The target was a MOFRL domain-containing protein, possibly a single domain of it.

Target sequence: MTGEGRGGRCQELALSFALQVNGLNNLLLLDAGTDGTDGPTDAAGAFADGHTVIRSKRAGIDALNMLLENDSYSFFKEIDDLFITGPTGANVMDIYILLISD

Starting minibinder sequence: SNYHVIVKVSEGGLSKRLKEIGKRLGIDIKELSAALMAEQLEEFLKENPDASEEEIKSFIRRLVKFWMPVFYELQNQ

Structure prediction before any mutation:
Amino acid sequence: MTGEGRGGRCQELALSFALQVNGLNNLLLLDAGTDGTDGPTDAAGAFADGHTVIRSKRAGIDALNMLLENDSYSFFKEIDDLFITGPTGANVMDIYILLISD
Amino acid sequence: SNYHVIVKVSEGGLSKRLKEIGKRLGIDIKELSAALMAEQLEEFLKENPDASEEEIKSFIRRLVKFWMPVFYELQNQ
């Protein structure tokens, strides 16, 4: 992480995904670390979909800017899409669940 | 509605212990867990064809939270 914001690799990938799929109606991603703490945050990861960026605009926040500032935690917290588990004690693996509907 | 479910568990933080357990059992724990999670999600969607996105997210939260202690236990074997 190189910006001043908070987040981790799972949350940053989810935000990058949201920007890339903005406007697509049929996708849902969960990206989460199994240790329950993505980066220096209390979130394991986040959900993203093709309306994530639209919801963020309605909340008055700029998705691209928050990605560039490495502040994905605040981004997903504002739109209530953080995945919160607490620390699990497990060694970290990354879980990706991608749902594509016809 | 038809769904395509893709689940991946990467070895970003996979411990040496989990890899050793997989070798002893002749299975890839990452691939097995991903396949089982995908099957569980597919079954949920089949049983709940009218589920809202919020209901789907709620199930996914429960599913992943179920798996986290399993990974914890496996690393301690």

Every structure and outcome here came from computation, and none was measured in an assay.

Bottom line on the binder swaps H4W, I6V, V7I and Q75I: poorer predicted binding than the starting design, which remained the current lead. On the binder's strand, W4 kept its backbone hydrogen bond to target I100 and leaned against that residue, but lost histidine's bond to target D102. The shorter V6 gave up its packing with target L98, while I7 still met target I97. In the third helix, I75 lacked glutamine's hydrogen bonds to the backbone of target G89 and N91. The lost polar contacts may have mattered, but no one swap could be blamed.

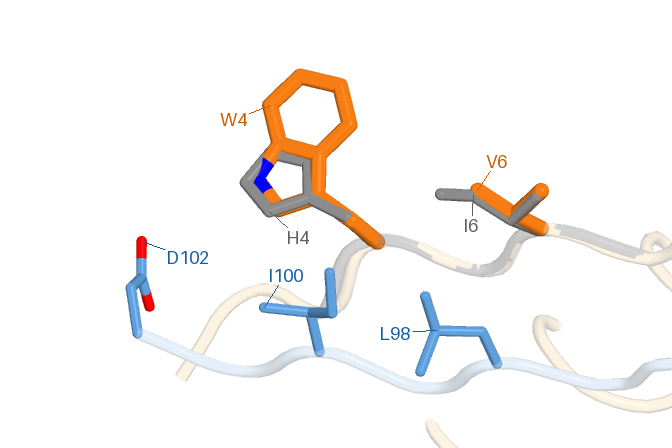
H4W and I6V with target L98, I100 and D102, showing old side chains in gray, new ones in orange and target residues in blue. Only one of the repeated predictions is pictured each time, with dashes for its possible hydrogen bonds; only those that persist from model to model count as bonds in the text.

Once K8Y was made, the predicted interaction with the target stayed about the same, and the swap was not kept. Lysine and tyrosine at this strand position both lay against target Y96 and shared a backbone hydrogen bond with it. That bond needs no particular side chain, which probably helped the position tolerate the change.

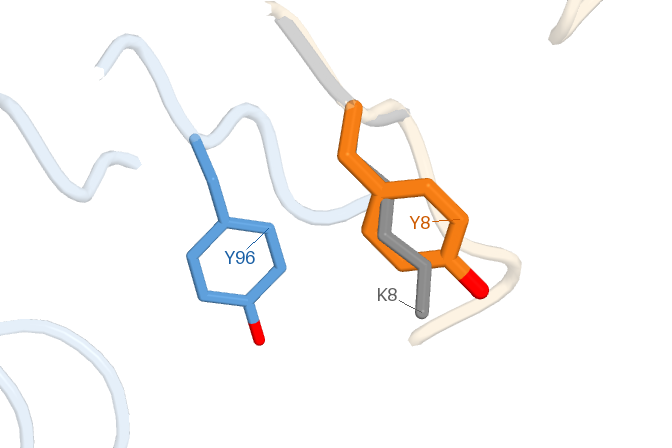
K8Y with target Y96.

The mutant carrying H4L, S15H, K30M and M68S showed a large loss in predicted affinity and was dropped. It could not be placed reliably on the target, so only the old contacts offered clues. Binder H4 had bonded to target I100 and D102, and binder M68, in the third helix, had rested against target T34, T85 and T88, a patch that serine is probably too small to cover. Binder S15 and K30 had only grazed target N91 and M93, respectively.

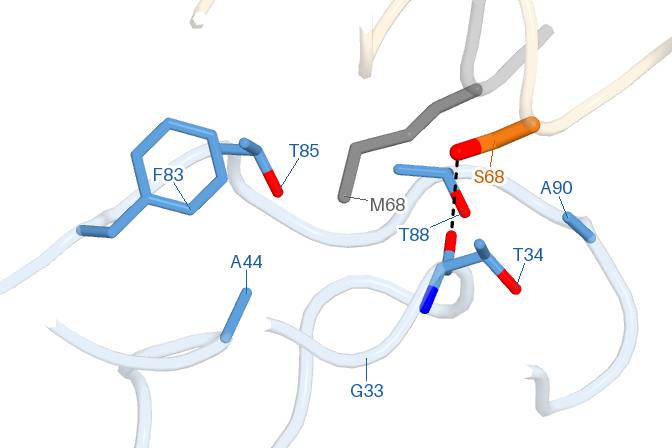
M68S with target residues including T34, T85 and T88.

Bottom line on K30R: improved predicted binding, and this mutant became the current lead. The swap kept a positive charge in the binder's second helix, and arginine, like lysine, only brushed target M93. Binder L18 actually lost its packing with that methionine, so the contacts did not explain the gain.

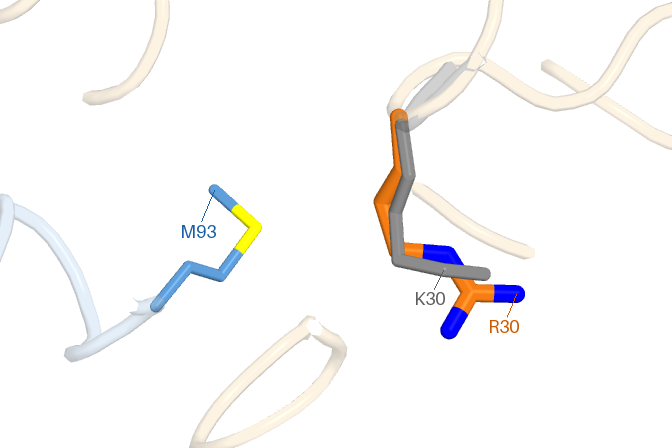
K30R with target M93.

Once V5I, L18D, I60A and M68L were made, the modelled interaction was weakened, and the lead stood. In the third helix, binder I60 had reached target L30, F47 and I97, whereas alanine reached only F47. L68 kept all three threonine contacts. On the strand, I5 loosened its hold on target L99, and in the first helix D18 skimmed target N91 instead of M93. Binder M37 and V64 also came away from target I95 and L30, respectively. Thinner hydrophobic packing was a plausible cause, though the swaps were not separated.

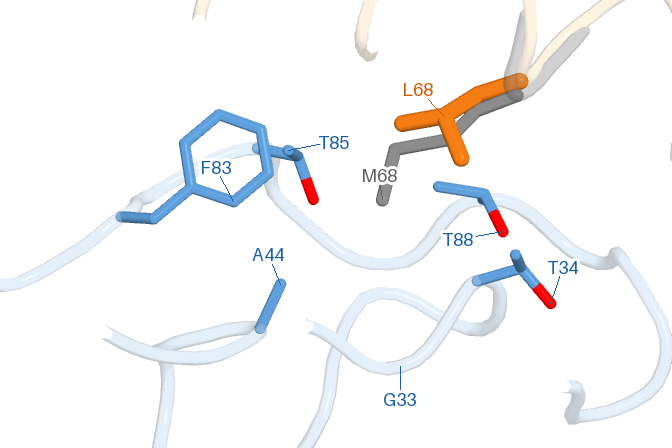
M68L with target residues including T34, T85 and T88.

The mutant with N2K, Y3P, G13V and Q75E suffered a large drop in predicted affinity and was set aside. Binder K2 lost asparagine's hydrogen bonds to target D102, and P3 drew back from target S101. In the loop after the strand, V13 lost the backbone bonds that glycine had made to target N91 and V92, while E75 made only faint contact with target A90 and N91. Proline suits strands poorly and valine is less flexible than glycine, so both ends of the strand may have been disturbed.

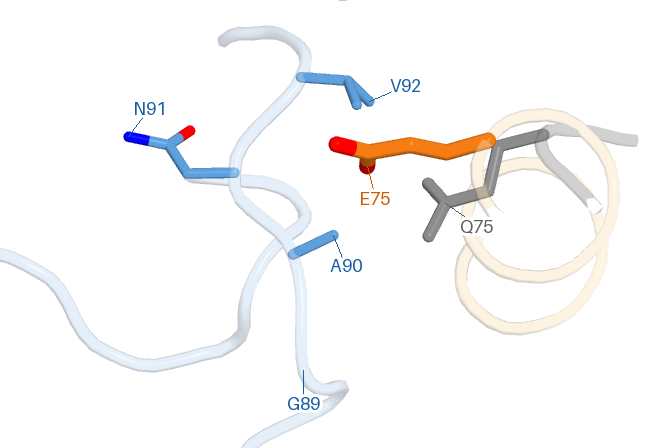
Q75E with target G89, A90, N91 and V92.

Bottom line on S10D, K57R, R61E and F71P: much poorer predicted binding, so the lead was unchanged. Binder R57 kept lysine's salt bridge to target D81 and added one to target D49. E61 still lay against target F47 and F83 but lost the hydrogen bond to the backbone of target L82, and loop residue D10 kept only one of serine's two bonds to target D94. P71 gave up phenylalanine's contacts with target T34 and M93, and binder Y72 left target G89 and A90. Proline may have distorted the third helix; whatever the cause, an extra salt bridge did not make up for it.

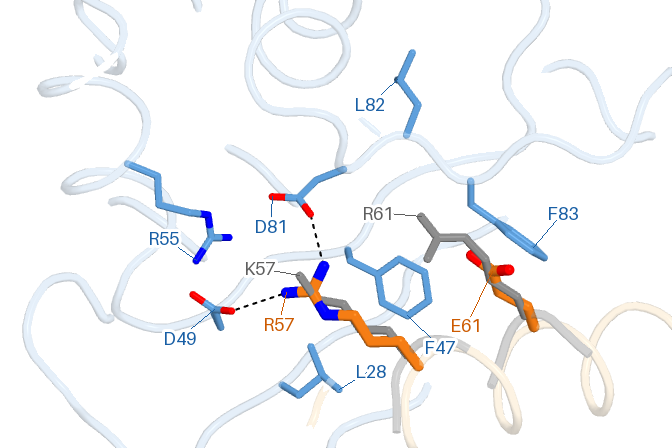
K57R and R61E with target residues including F47, D49, D81, L82 and F83.

Once Q75E was made alone, the predicted interaction was essentially preserved, and the current lead stayed in place. Glutamate kept the hydrogen bond to the backbone of target N91, lost the one to target G89, and shifted its packing from target A90 to N91. Binder L18 regained target M93. This suggested that the earlier large loss involving Q75E depended on the accompanying swaps.

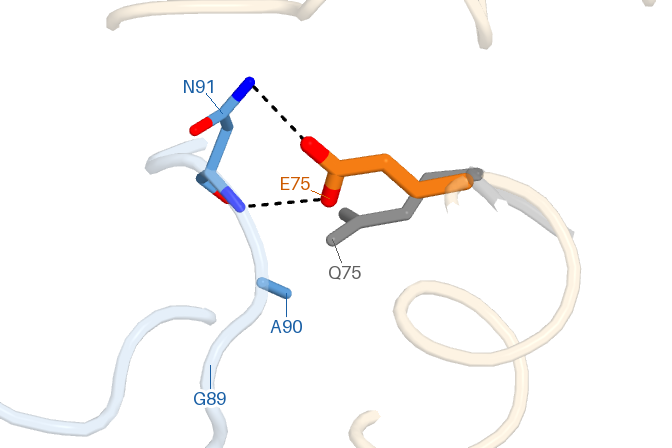
Q75E with target G89, A90 and N91.

Mutant K65R came out roughly level in predicted affinity and was not carried forward. Both residues at this third-helix position lay across target F83 and T85 and hydrogen-bonded to the backbone of target I84. Each offers a long aliphatic stem ending in a hydrogen-bond donor, which probably made them interchangeable.

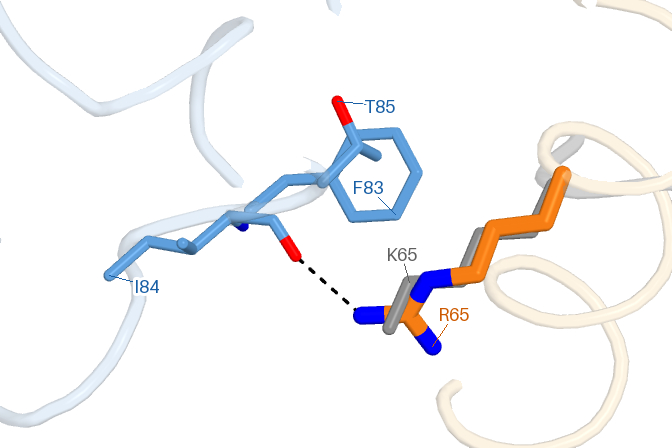
K65R with target F83, I84 and T85.

Bottom line on L14I: poorer predicted binding, and leucine was retained. This binder loop residue touched target M93 either way, and isoleucine even added a backbone hydrogen bond to target V92, so the contacts did not account for the loss. Branching next to the backbone may have suited the loop less well.

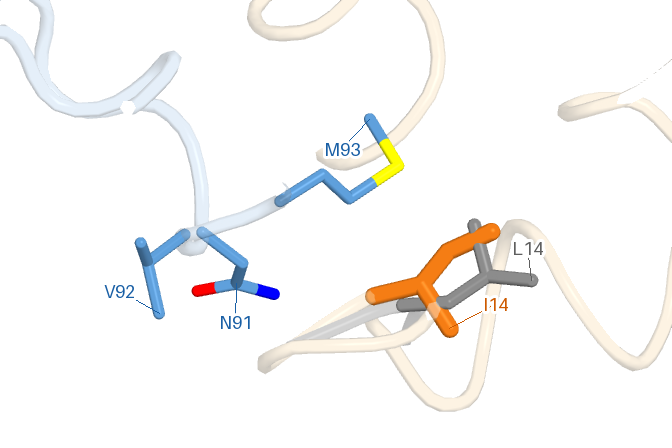
L14I with target N91, V92 and M93.

Once I60E was made, the predicted interaction was severely undermined, and the mutant was discarded. No dependable bound arrangement emerged. Binder I60 had sat among target L30, F47 and I97, where a carboxylate would probably be stripped of water with no partner to compensate. Together with the earlier loss in the mutant containing I60A, this suggested a need for hydrophobic bulk.

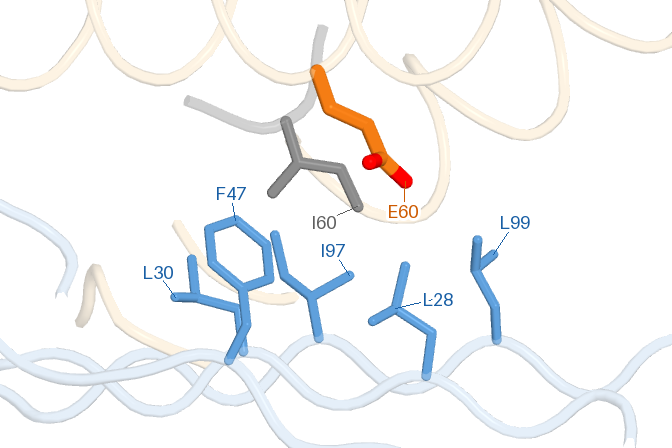
I60E, laid onto the earlier design's pose, with target L28, L30, F47, I97 and L99.

The mutant combining L14F, S15A, K65L and M68Y fell far below the current lead in predicted affinity and was not kept. Binder Y68 retained the three threonines, reached target G33 and I95, and hydrogen-bonded to the G33 backbone. L65, however, lost target F83 and the bond to target I84. In the loop, F14 moved from target M93 to N91, A15 grazed target V92, and the backbone bond to V92 passed from binder G13 to G12. Binder R61 also lost its bond to target L82. The larger rings may have displaced their neighbours, although no swap was tested alone.

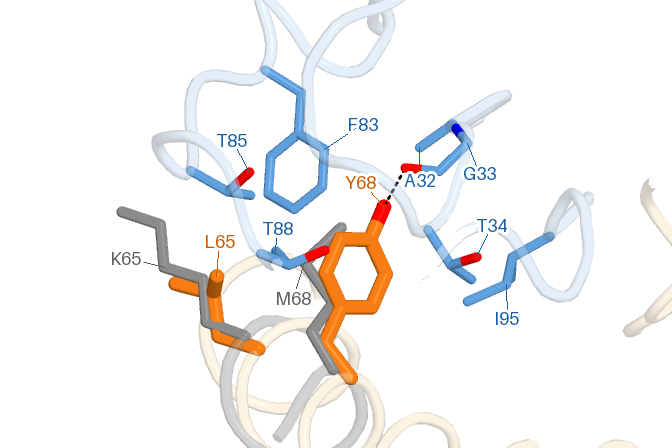
M68Y and K65L with target residues including G33, T34, F83, T85, T88 and I95.

Bottom line on K8Y, G12E, K16E and Q75E: improved predicted binding, and all four joined K30R in the current lead. Binder Y8 kept its contacts with target Y96, and E75 touched target A90 and N91, bonding to the latter's backbone. Loop residue E12 only skirted target V92 and M93, and position 16, in the first helix, had no lasting target contact before or after. Binder S10 settled against target D94, while binder G13 lost its bond to target V92. K8Y and Q75E had each been neutral alone, so the gain may have come from the other two swaps or from the combination, perhaps through the added negative charge.

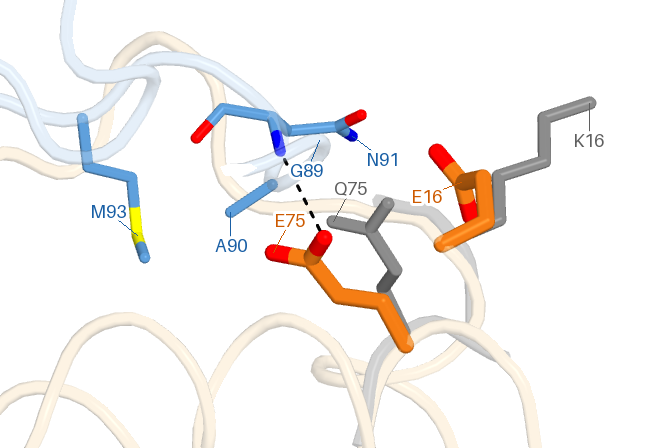
Q75E and K16E with target G89, A90, N91 and M93.

Once P69R was made, the modelled interaction was strengthened, and this mutant took over as the current lead. Neither residue held a steady contact with the target, and the only change elsewhere was that binder I60 lost target I97. The contacts therefore offered no explanation. Proline cannot donate a backbone hydrogen bond, so replacing it may have steadied the third helix, which carried much of the interface.

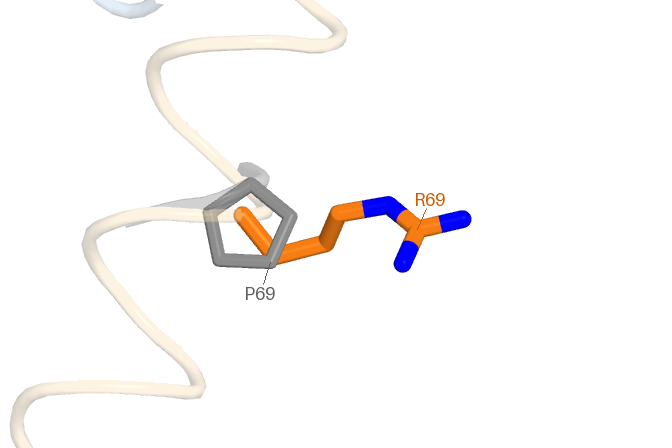
P69R, with no target residue close enough to be drawn.

The mutant bearing N2D, I6F, G13L and M68L showed a large loss in predicted affinity, leaving the lead as it was. Binder D2 kept its backbone bond to target D102 but lost the other hydrogen bond and put two negative charges close together. Binder L13 met target V92 but gave up glycine's bond to target N91. F6 added target I100 to its contact with L98, and L68 kept the threonines. Binder E12 gained a salt bridge to target R9, and contact with target L99 passed from binder Y3 and L45 to V5 and L41. Charge repulsion and a less flexible loop were plausible, unseparated causes.

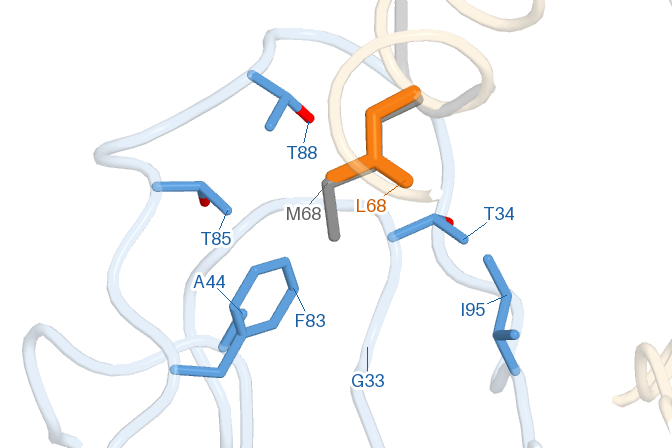
M68L with target residues including T34, T85, T88 and I95.

Bottom line on Y3E, L18W, E53T and R61Y: poorer predicted binding, and none was adopted. Binder E3 still touched target L99 and S101, W18 made firmer contact with target M93, and T53 removed a like-charge approach to target D49. Y61 kept target F83 but lost F47, and its hydrogen bond moved from the backbone of target L82 to that of I84. Binder K65 and S15 also slipped off target F83 and N91, respectively. Disruption around the two phenylalanines may have outweighed any benefits.

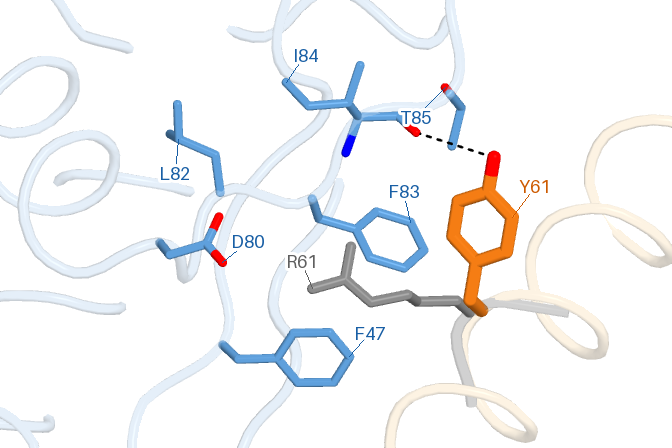
R61Y with target residues including F47, L82, F83 and I84.

The best design overall carried K8Y, G12E, K16E, K30R, P69R and Q75E. Its predicted binding was far better than that of the start, and its interface was modelled with confidence.

Final sequence: SNYHVIVYVSEEGLSERLKEIGKRLGIDIRELSAALMAEQLEEFLKENPDASEEEIKSFIRRLVKFWMRVFYELENQ

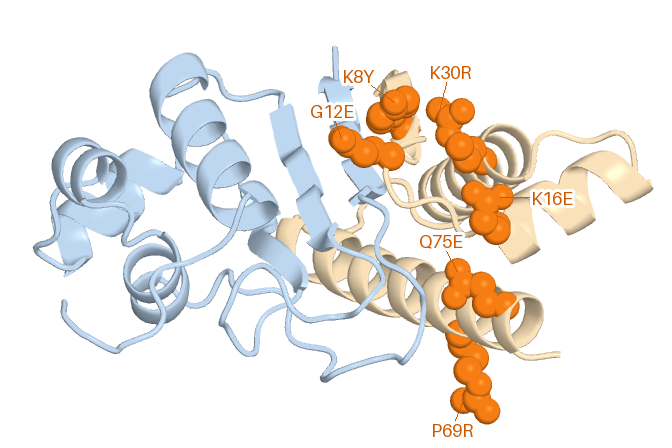
The whole final complex, with the target in pale blue, the binder in pale orange and the side chains that differ from the start as orange spheres.

For this target, the predictions favored a binder strand whose positions 2, 4, 6, 8 and 10 paired through the backbone with target D102, I100, L98, Y96 and D94. They favored asparagine at binder position 2, hydrophobic side chains at 6, 7 and 9, and G13 and L14 in the following loop, although glycine's value was inferred only from combined swaps.

On the binder's third helix, they favored hydrophobic I60 and V64 against target L30, F47 and F83, with long basic residues at 57, 61 and 65 reaching target D81 and the nearby backbone. Binder M68, F71 and Y72 covered the target's threonine patch, M93, G89 and A90, and position 75 accepted glutamine or glutamate. The clearest things to avoid were a negative charge at binder position 60, isoleucine at 14 and, probably, proline in the strand or third helix. Extra contacts did not guarantee better predicted binding, and both single swaps that helped, K30R and P69R, lay at positions with little or no target contact.